The target is proteasome assembly chaperone 1 from a grass (Poaceae), or possibly one domain of it.

Target sequence: MEDVVTDAPPPSRFSPDDLDNFAAPPPQPTPILVVSPANPSPAPRRLLILLISPTSLALLPHLPSPPPLHASLLLPELPLERSQPPIRVYLHAPSGTLLAAAHGPAPVPAHRARAVARSLVSALQPEEVLVLDAVRSGAYRGRLAADEPVEGKLETRAARGRGGVGAARGVAALAPPGSVVDGLGAAVLAECEMRGKAASMVVTWPEGARPAEFGVMRRVAAELGVDPAKAAAGRVAGRAELDALYT

The site consists mainly of strand residues and their adjoining proline-rich loops. The binder is a 122-residue nanobody.

Starting sequence: DVQLVESGGGLVQPGGSLRLSCAASGFTSSLKIMGWFRQAPGKEREFIGAIAVDSDRAFYAVSEKGRFTISRDNSKNTLYLQMNSLRPEDTAVYYCAANRRAVINFNNMDYWGQGTLVTVSS

Folding the sequences together gives this model.
């Protein structure tokens, strides 16, 4: 365990003028979204599904046809030569849904989650957002057993009035109250809350469970034309499997 | 408002080199990204690469094979594209583009130059 608890607090005796001498932190570079042109569908509601959990990512190889790449998100401060984008956004043409996959060797660092969330939401301008993330055991306040699945949601106020976004309808509120979520999914939910945008975040446990074990994943699979039984073989989507979705 | 003016295009033999320039003028402090696109006759506009203004980091389309280099002169608000080992397939009109948001959209950048023609022919 890293020993962050031993960090000394800042000195308690410094003059008020010491605060004026603090240099402003350098601005973090703005994430860059590269969007390919696409013919817009006539008047569909634009849903963004952010796939973070390995279980949700396992749905992508089983789409009836490979979805075209709509956009990629880049972090300029990372070495960009030969590296792959932390987030790829695919278009599910039959539904008009955007599928943002948070996969690859360079995941979004936690300290960059807010900027990435802002970039995704502002650039893609979805009407509704569904986030599919996993419970991380350090953040969950309930009991976790390896053989007992957990499925619960957190929502913006705009989503609560309608019982959830898309497949999140019917998912119970995450219990116990006060469980902490963090990372990219939480940042997207917070950004949507600040904008008054309907968003639901569904978290699942165990992290690598098969999609068929969760109602939310079965409903997403049905909406995307994925046979949930075929997805049951893919516990964790491998990098090579996701790369085979190109074009 | 921002204006972008490309220069440096022309005729070059295969294997040759060209350096394109894009001078930006006007309210350039608003820009977050500057980049290069090209459009060959009868084809869709193709992204070459861009530079993030706040970090001066360049990045390139996956199809680019290391023959092109993007750089920027901050003091002059000028973007460059160095093109080496040119091939007949590189024949196109080359466009400078810029955006006030950190978004690259092939058909929806805030500002475009008029383009400069590059012809690679023996």
């Amino acid at each position: 365990m890293e020993d962050v608890v031993t960090d000394a607090p800042p000195p308690s005796r410094f003059s008020p003028d010491d605060l004026d001498n603090f240099a402003a932190p350098p601005p973090q570079p703005t994430p860059i979204l590269v969007v390919s042109p696409a013919n817009p569908s006539p008047a569909p509601r634009r849903l963004l599904i952010l796939l973070i959990s390995p279980t949700s990512l396992a749905l992508l190889p089983h789409l009836p046809s490979p979805p075209p790449l709509h956009a990629s998100l880049l972090l300029p401060e990372l070495p960009l030569e030969r590296s792959q984008p932390p987030i790829r956004v695919y278009l599910h043409a039959p539904s008009g849904t955007l599928l943002a996959a948070a996969h690859g060797p360079a995941p979004v660092p936690a300290h960059r989650a807010r900027a990435v969330a802002r970039s995704l939401v502002s650039a893609l301008q979805p009407e509704e957002v569904l986030v599919l993330d996993a419970v991380r055991s350090g953040a969950y306040r309930g009991r976790l057993a390896a053989d007992e699945p957990v499925e619960g949601k957190l929502e913006t106020r705009a989503a609560r009035g309608r019982g959830g976004v898309g497949a999140a309808r019917g998912v119970a509120a995450l219990a116990p109250p006060g469980s902490v979520v963090d990372g990219l999914g939480a940042a997207v939910l917070a950004e949507c809350e600040m904008r008054g945008k309907a968003a639901s975040m569904v978290v699942t446990w165990p992290e690598g469970a098969r999609p068929a074990e969760f109602g939310v994943m079965r409903r997403v699979a049905a909406e995307l034309g994925v046979d949930p039984a075929k997805a049951a073989a893919g516990r964790v989507a491998g990098r090579a499997e996701l790369d085979a979705l190109y074009t | 408002d921002v204006q972008l003016v490309e220069s440096g295009g022309g005729l070059v033999q295969p294997g040759g080199s060209l350096r394109l320039s894009c001078a930006a003028s006007g309210f350039t402090s608003s820009l977050k990204i500057m980049g290069w696109f090209r459009q060959a006759p009868g084809k869709e506009r193709e992204f070459i690469g861009a530079i993030a203004v706040d970090s001066d980091r360049a990045f390139y389309a996956v199809s680019e094979k290391g023959r092109f280099t993007i750089s920027r002169d901050n003091s002059k608000n000028t973007l460059y594209l160095q093109m080496n080992s040119l091939r007949p397939e590189d024949t196109a009109v080359y466009y400078c583009a810029a955006n006030r948001r950190a978004v690259i959209n092939f058909n929806n950048m805030d500002y475009w130059g008029q383009g400069t023609l590059v012809t690679v022919s023996s």

Residues are numbered sequentially along each chain, without an antibody numbering scheme. All structures and effects on binding are computed, so they are plausible estimates rather than measurements. Each design edits the best one so far, called the incumbent, and is compared with it.

Design 1 makes the edit R101H in CDR3 and is predicted to be equivalent to the starting nanobody. Neither arginine nor histidine holds a steady contact with the target, which fits the neutral result, although the pose shifts. The start remains the incumbent.

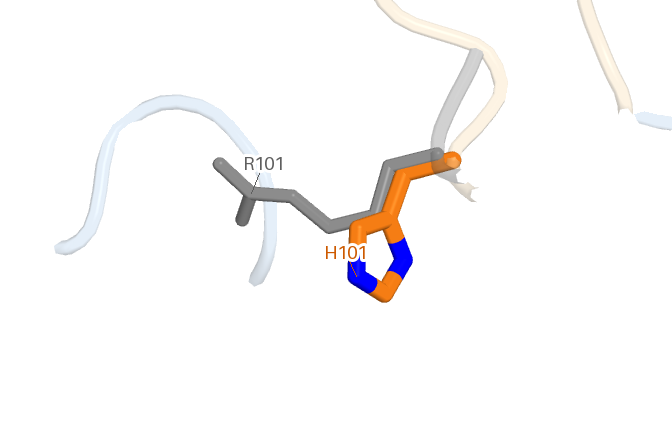
R101H, with the old binder overlaid on the new pose and no target residue near enough to draw; close-ups show old side chains gray, new ones orange and target residues blue. In every panel, a dashed line is a polar contact in that particular model; the text follows the consensus of the predictions, so the two can differ.

Design 2 combines A58V, F59W, V103Y and N107M, and is predicted to bind far more loosely. In the incumbent, F59 rests against target I32, L74 and L80, while the other three residues only graze the site. The variant has no reliable pose, so its contacts cannot identify the damaging edit.

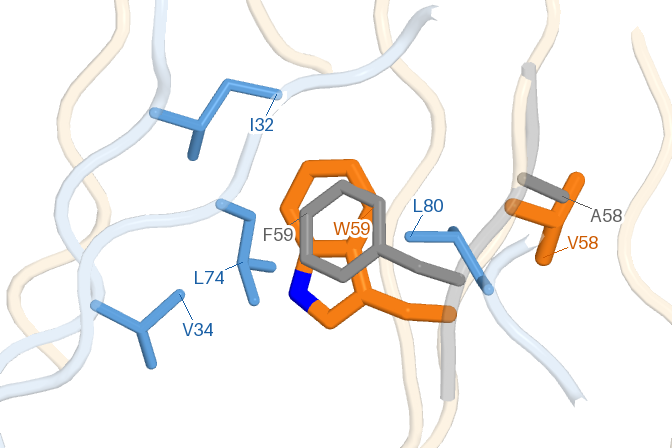
F59W and A58V with target I32, V34, L74 and L80.

Design 3, A102P, likely ties with the incumbent on predicted binding. Like alanine, proline lies against target T30 and I32 and forms a backbone hydrogen bond with L33. Proline has no amide hydrogen, so the bond presumably uses its carbonyl. Binder V103 gains contact with target A123 without evident benefit, and the edit is not kept.

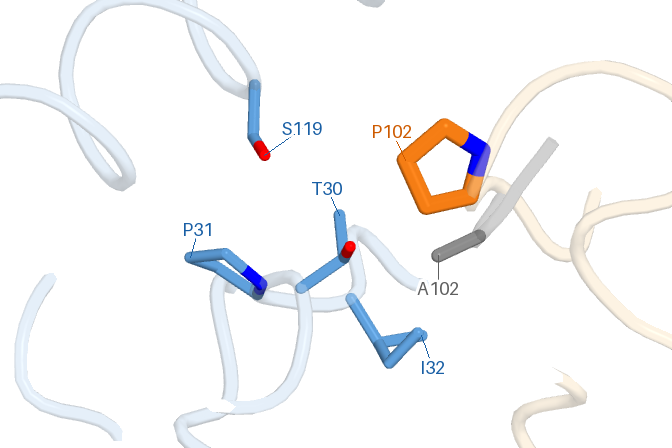
A102P with target T30, P31 and I32.

Design 4, carrying A52F, R57Y, R101T and I104V, looks like a large step backward in the prediction. The incumbent's R57 hydrogen-bonds to the backbone of target P76 and L78, and its I104 sits against target I32 and V34. Tyrosine offers fewer hydrogen-bond donors and valine less nonpolar surface, but with no dependable pose these are only possible causes.

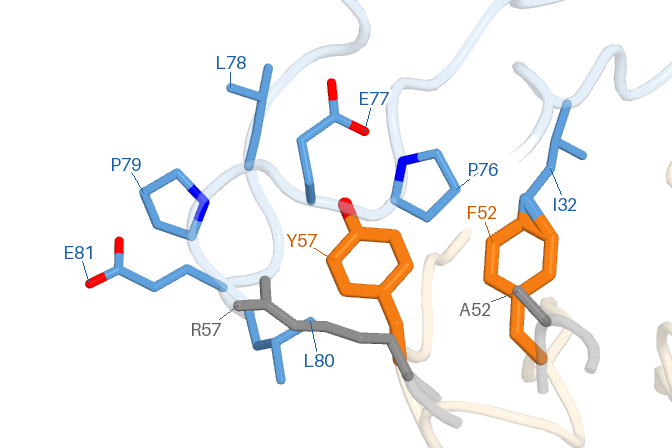
R57Y and A52F with target I32 and P76 through E81.

Design 5 introduces F59N, A102W, I104V and N105T, and all told is modelled as binding far more weakly. All four original residues contact the target strand running from I32 to V35. The edits may strip hydrophobic contact at 59 and 104 and crowd position 102, but the variant cannot be placed with confidence and the effects are inseparable.

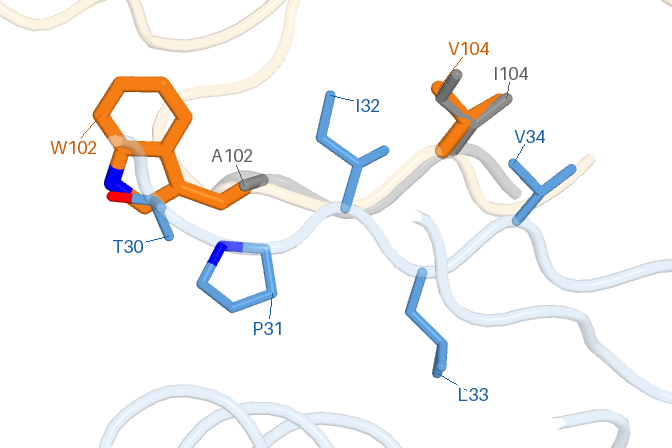
A102W and I104V, overlaid on the earlier pose, with target T30 through V34.

Design 6, R101P, is expected to strengthen the complex. The pose shifts, but position 101 still has no stable target contact, so its contacts do not explain the gain. Because histidine was neutral, removing arginine seems insufficient; proline may instead restrain CDR3 just before the segment that pairs with the target strand. This design becomes the incumbent.

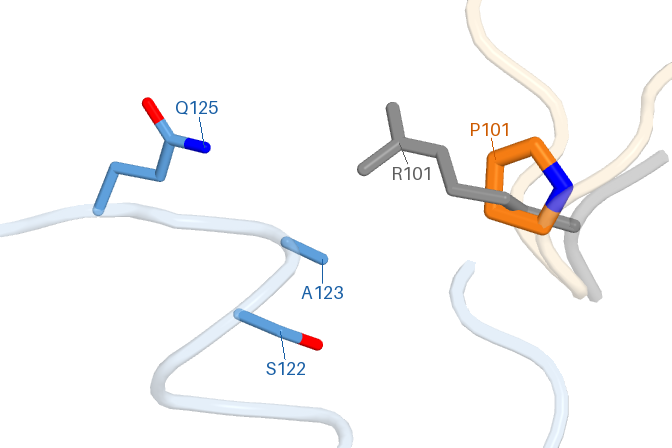
R101P with target S122, A123 and Q125.

Design 7 makes the CDR2 edit D54V and is predicted to be worse than the incumbent. Aspartate lies against target P29 and hydrogen-bonds to T30, whereas valine, whose side chain cannot hydrogen-bond, keeps neither contact. In the shifted pose, binder R57 gains a bond to the backbone of target E77, apparently too little to compensate.

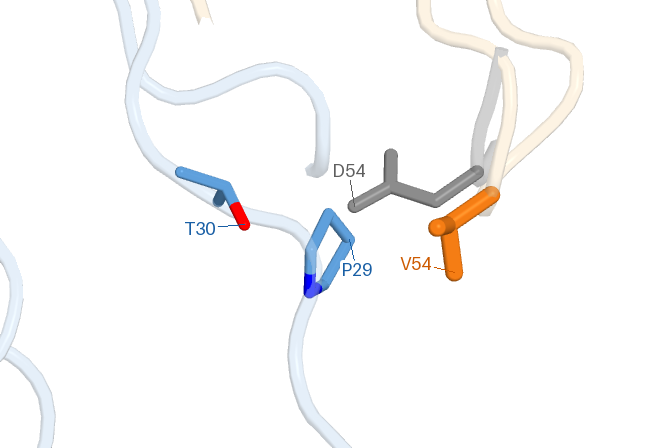
D54V with target P29 and T30.

Design 8 combines I33V, A52L, A102P and F106Y, and is predicted to bind far more loosely. L52 adds contact with target P76, and Y106 with target V35 and S36. However, the pose moves, binder positions 33 and 102 both let go of target I32, and binder D54 loses its bond to target T30. These losses plausibly outweigh the additions, though no single edit can be blamed.

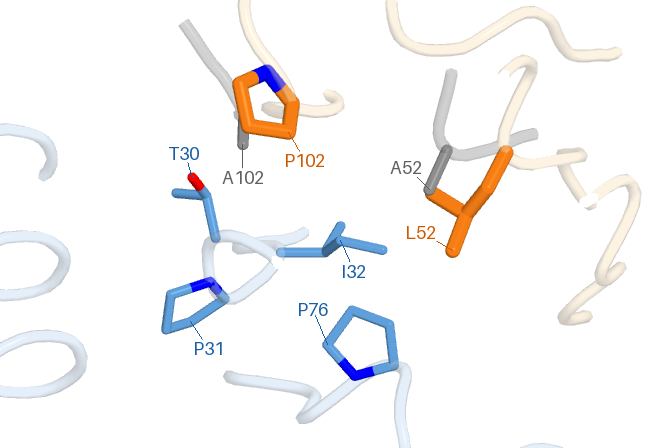
A102P and A52L with target T30, P31, I32 and P76.

Design 9, D54F, likely loses to the incumbent by a wide margin on predicted binding. Phenylalanine reaches target P27 but gives up the P29 contact and the T30 hydrogen bond, while binder R57 picks up contact with target E77. Both a small and a large hydrophobic replacement fare poorly, suggesting that the polar interaction at 54 matters.

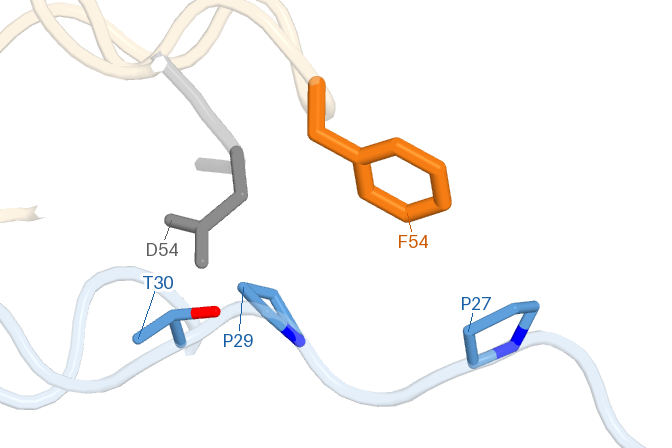
D54F with target P27, P29 and T30.

Design 10, carrying D54S, S55N, V103L and F106Y, looks like a step backward in the prediction. S54 still touches target P29 but lacks the bond to T30. As the pose shifts, N55 bonds to the backbone of target P76 and binder R57 ceases to. Y106 stays on target P37, and new contacts from binder L103 and F47 to target L33 and V34, respectively, do not rescue the combination.

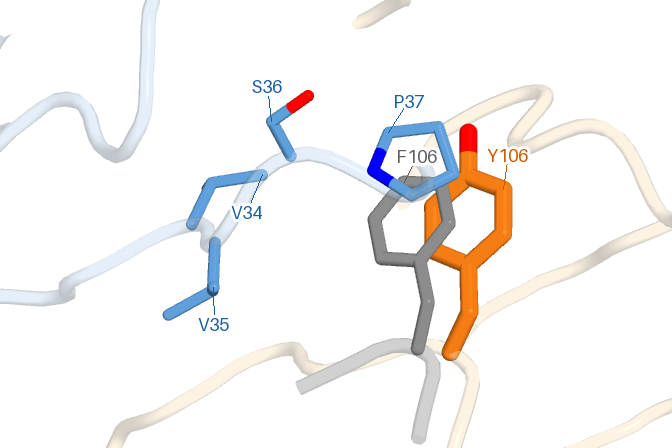
F106Y with target V34 through P37.

Design 11 introduces A52R, S55W, A58M and N105G, and overall is modelled as binding far more weakly. In the incumbent, A52, S55 and N105 touch target I32, P29 and V35, respectively, while A58 has no steady partner. A long, charged arginine may fit badly beside I32, and tryptophan may crowd P29, but no trustworthy pose is available to check either idea.

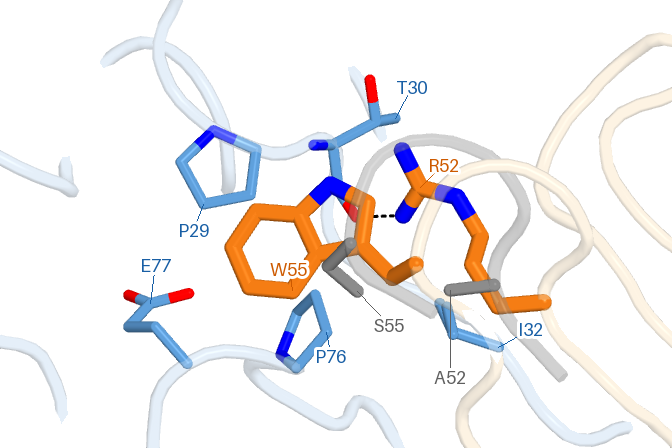
S55W and A52R with target P29, T30, I32, P76 and E77.

Design 12, with K32N, A52V, R57F and F106Y, is expected to weaken the complex greatly. The incumbent's K32 only brushes target T30, while its A52 and F106 meet target I32 and P37. Phenylalanine cannot reproduce the hydrogen bond from binder R57 to the target P76 backbone. As in design 4, an aromatic residue at 57 accompanies an uncertain pose, but both designs also enlarge position 52.

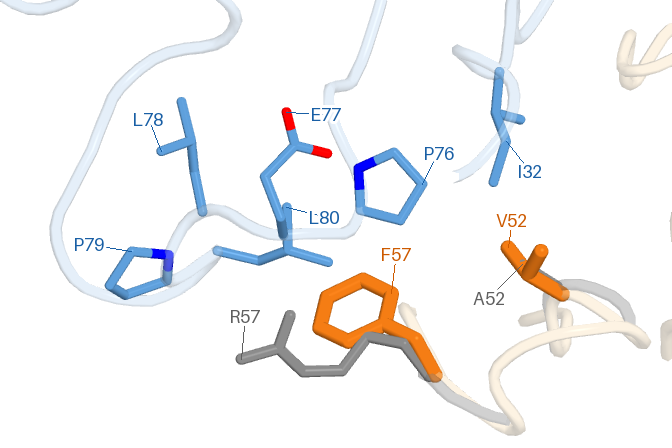
R57F and A52V, overlaid on the earlier pose, with target I32 and P76 through L80.

Design 13 makes the CDR3 edit F106E and is predicted to be better than the incumbent. Glutamate preserves the contact with target P37, and binder F59 adds one with target V34. An aromatic ring thus seems unnecessary at 106, although these small contact changes explain the gain only partly. F106E is carried forward with R101P.

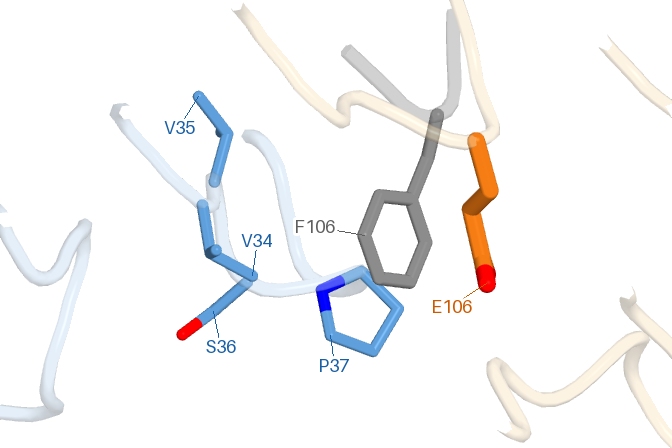
F106E with target V34 through P37.

Design 14 combines D56S, A58T, F59W and N107R, and is predicted to bind far more tightly. The larger W59 leaves target I32, retains V34, L74 and L80, and extends to E81 and R82. R107 lies against target P37 and hydrogen-bonds to its backbone, where asparagine had no lasting contact. Positions 56 and 58 still make little or no contact. Elsewhere, binder S55, R57 and V103 gain contacts with target P76, L80 and V35, respectively, while binder N105 leaves V35.

The contacts point to W59 and R107, but neither is tested alone, and F59W also appeared in the much poorer design 2. All four edits enter the incumbent.

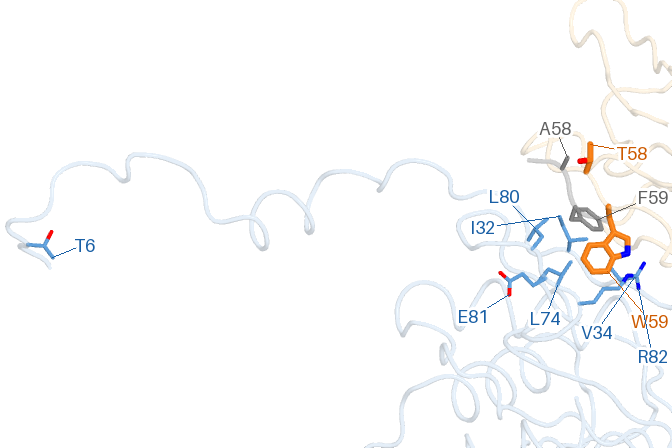
F59W and A58T with target I32, V34, L74, L80, E81 and R82.

Design 15, I104T, likely loses heavily to the incumbent on predicted binding. Isoleucine covers target I32 and V34 while its backbone hydrogen-bonds to those of L33 and V35. Threonine is also branched, but smaller and polar, and it leaves the binder without a reliable pose. The nonpolar side chain probably holds this strand pairing in place.

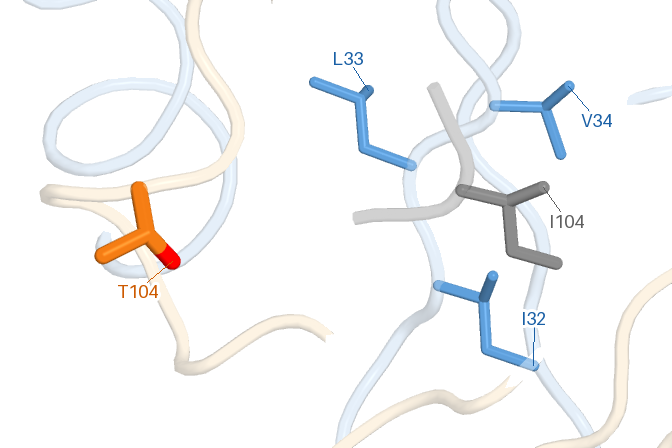
I104T, overlaid on the earlier pose, with target I32, L33 and V34.

Design 16 introduces E106R and is modelled as binding far more weakly. In the current incumbent, E106 lies against target V34 and S36, pairs with the V35 backbone, hydrogen-bonds to S36 and forms a salt bridge with R82. Arginine touches only P37, plausibly because R82 repels it. Binder I33 and W59 gain contact with target I32, but binder A52, S55 and W59 lose target I32, P76 and E81, respectively. The edit is dropped.

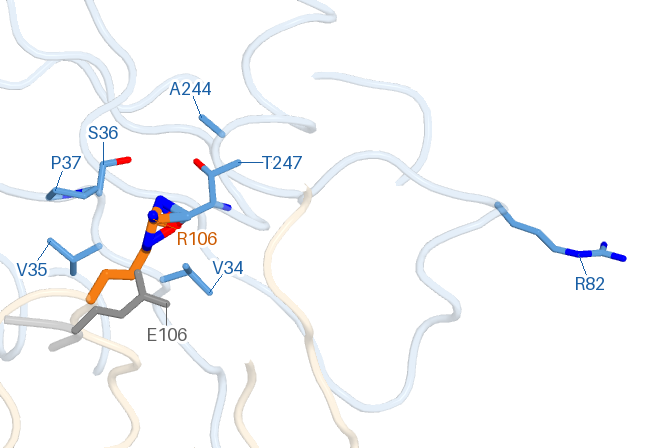
E106R with target V34 through P37 and R82.

The best design overall is design 14, which carries D56S, A58T, F59W, R101P, F106E and N107R and is predicted to bind far better than the start.

Final sequence: DVQLVESGGGLVQPGGSLRLSCAASGFTSSLKIMGWFRQAPGKEREFIGAIAVDSSRTWYAVSEKGRFTISRDNSKNTLYLQMNSLRPEDTAVYYCAANRPAVINERNMDYWGQGTLVTVSS

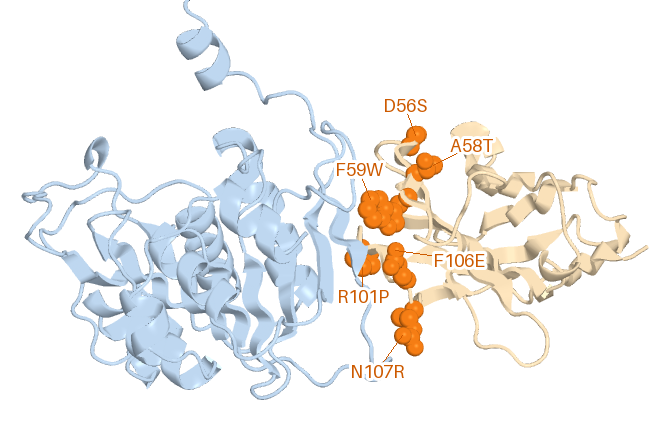
The final complex, with the target pale blue, the binder pale orange and side chains that differ from the start as orange spheres.

The predictions favor a binder whose CDR3 backbone pairs with target L33 and V35 through positions 102 and 104. Alanine or, in the starting background, proline serves at 102, while 104 does best with isoleucine over target I32 and V34. Proline is preferred at 101, perhaps for loop shape, and glutamate at 106, within reach of target S36 and R82. In CDR2, the favored interface has a small residue at 52, aspartate at 54 bonding to target T30, and arginine at 57 bonding to the backbone of target P76 and L78. Tryptophan at 59 and arginine at 107 broaden the interface, though they are supported only as a set with S56 and T58.

The predictions argue against a small polar residue at 104, a hydrophobic one at 54 and a positive charge at 106. Bulk at 52 and aromatic rings at 57 also appear best avoided, on the weaker evidence of combined edits.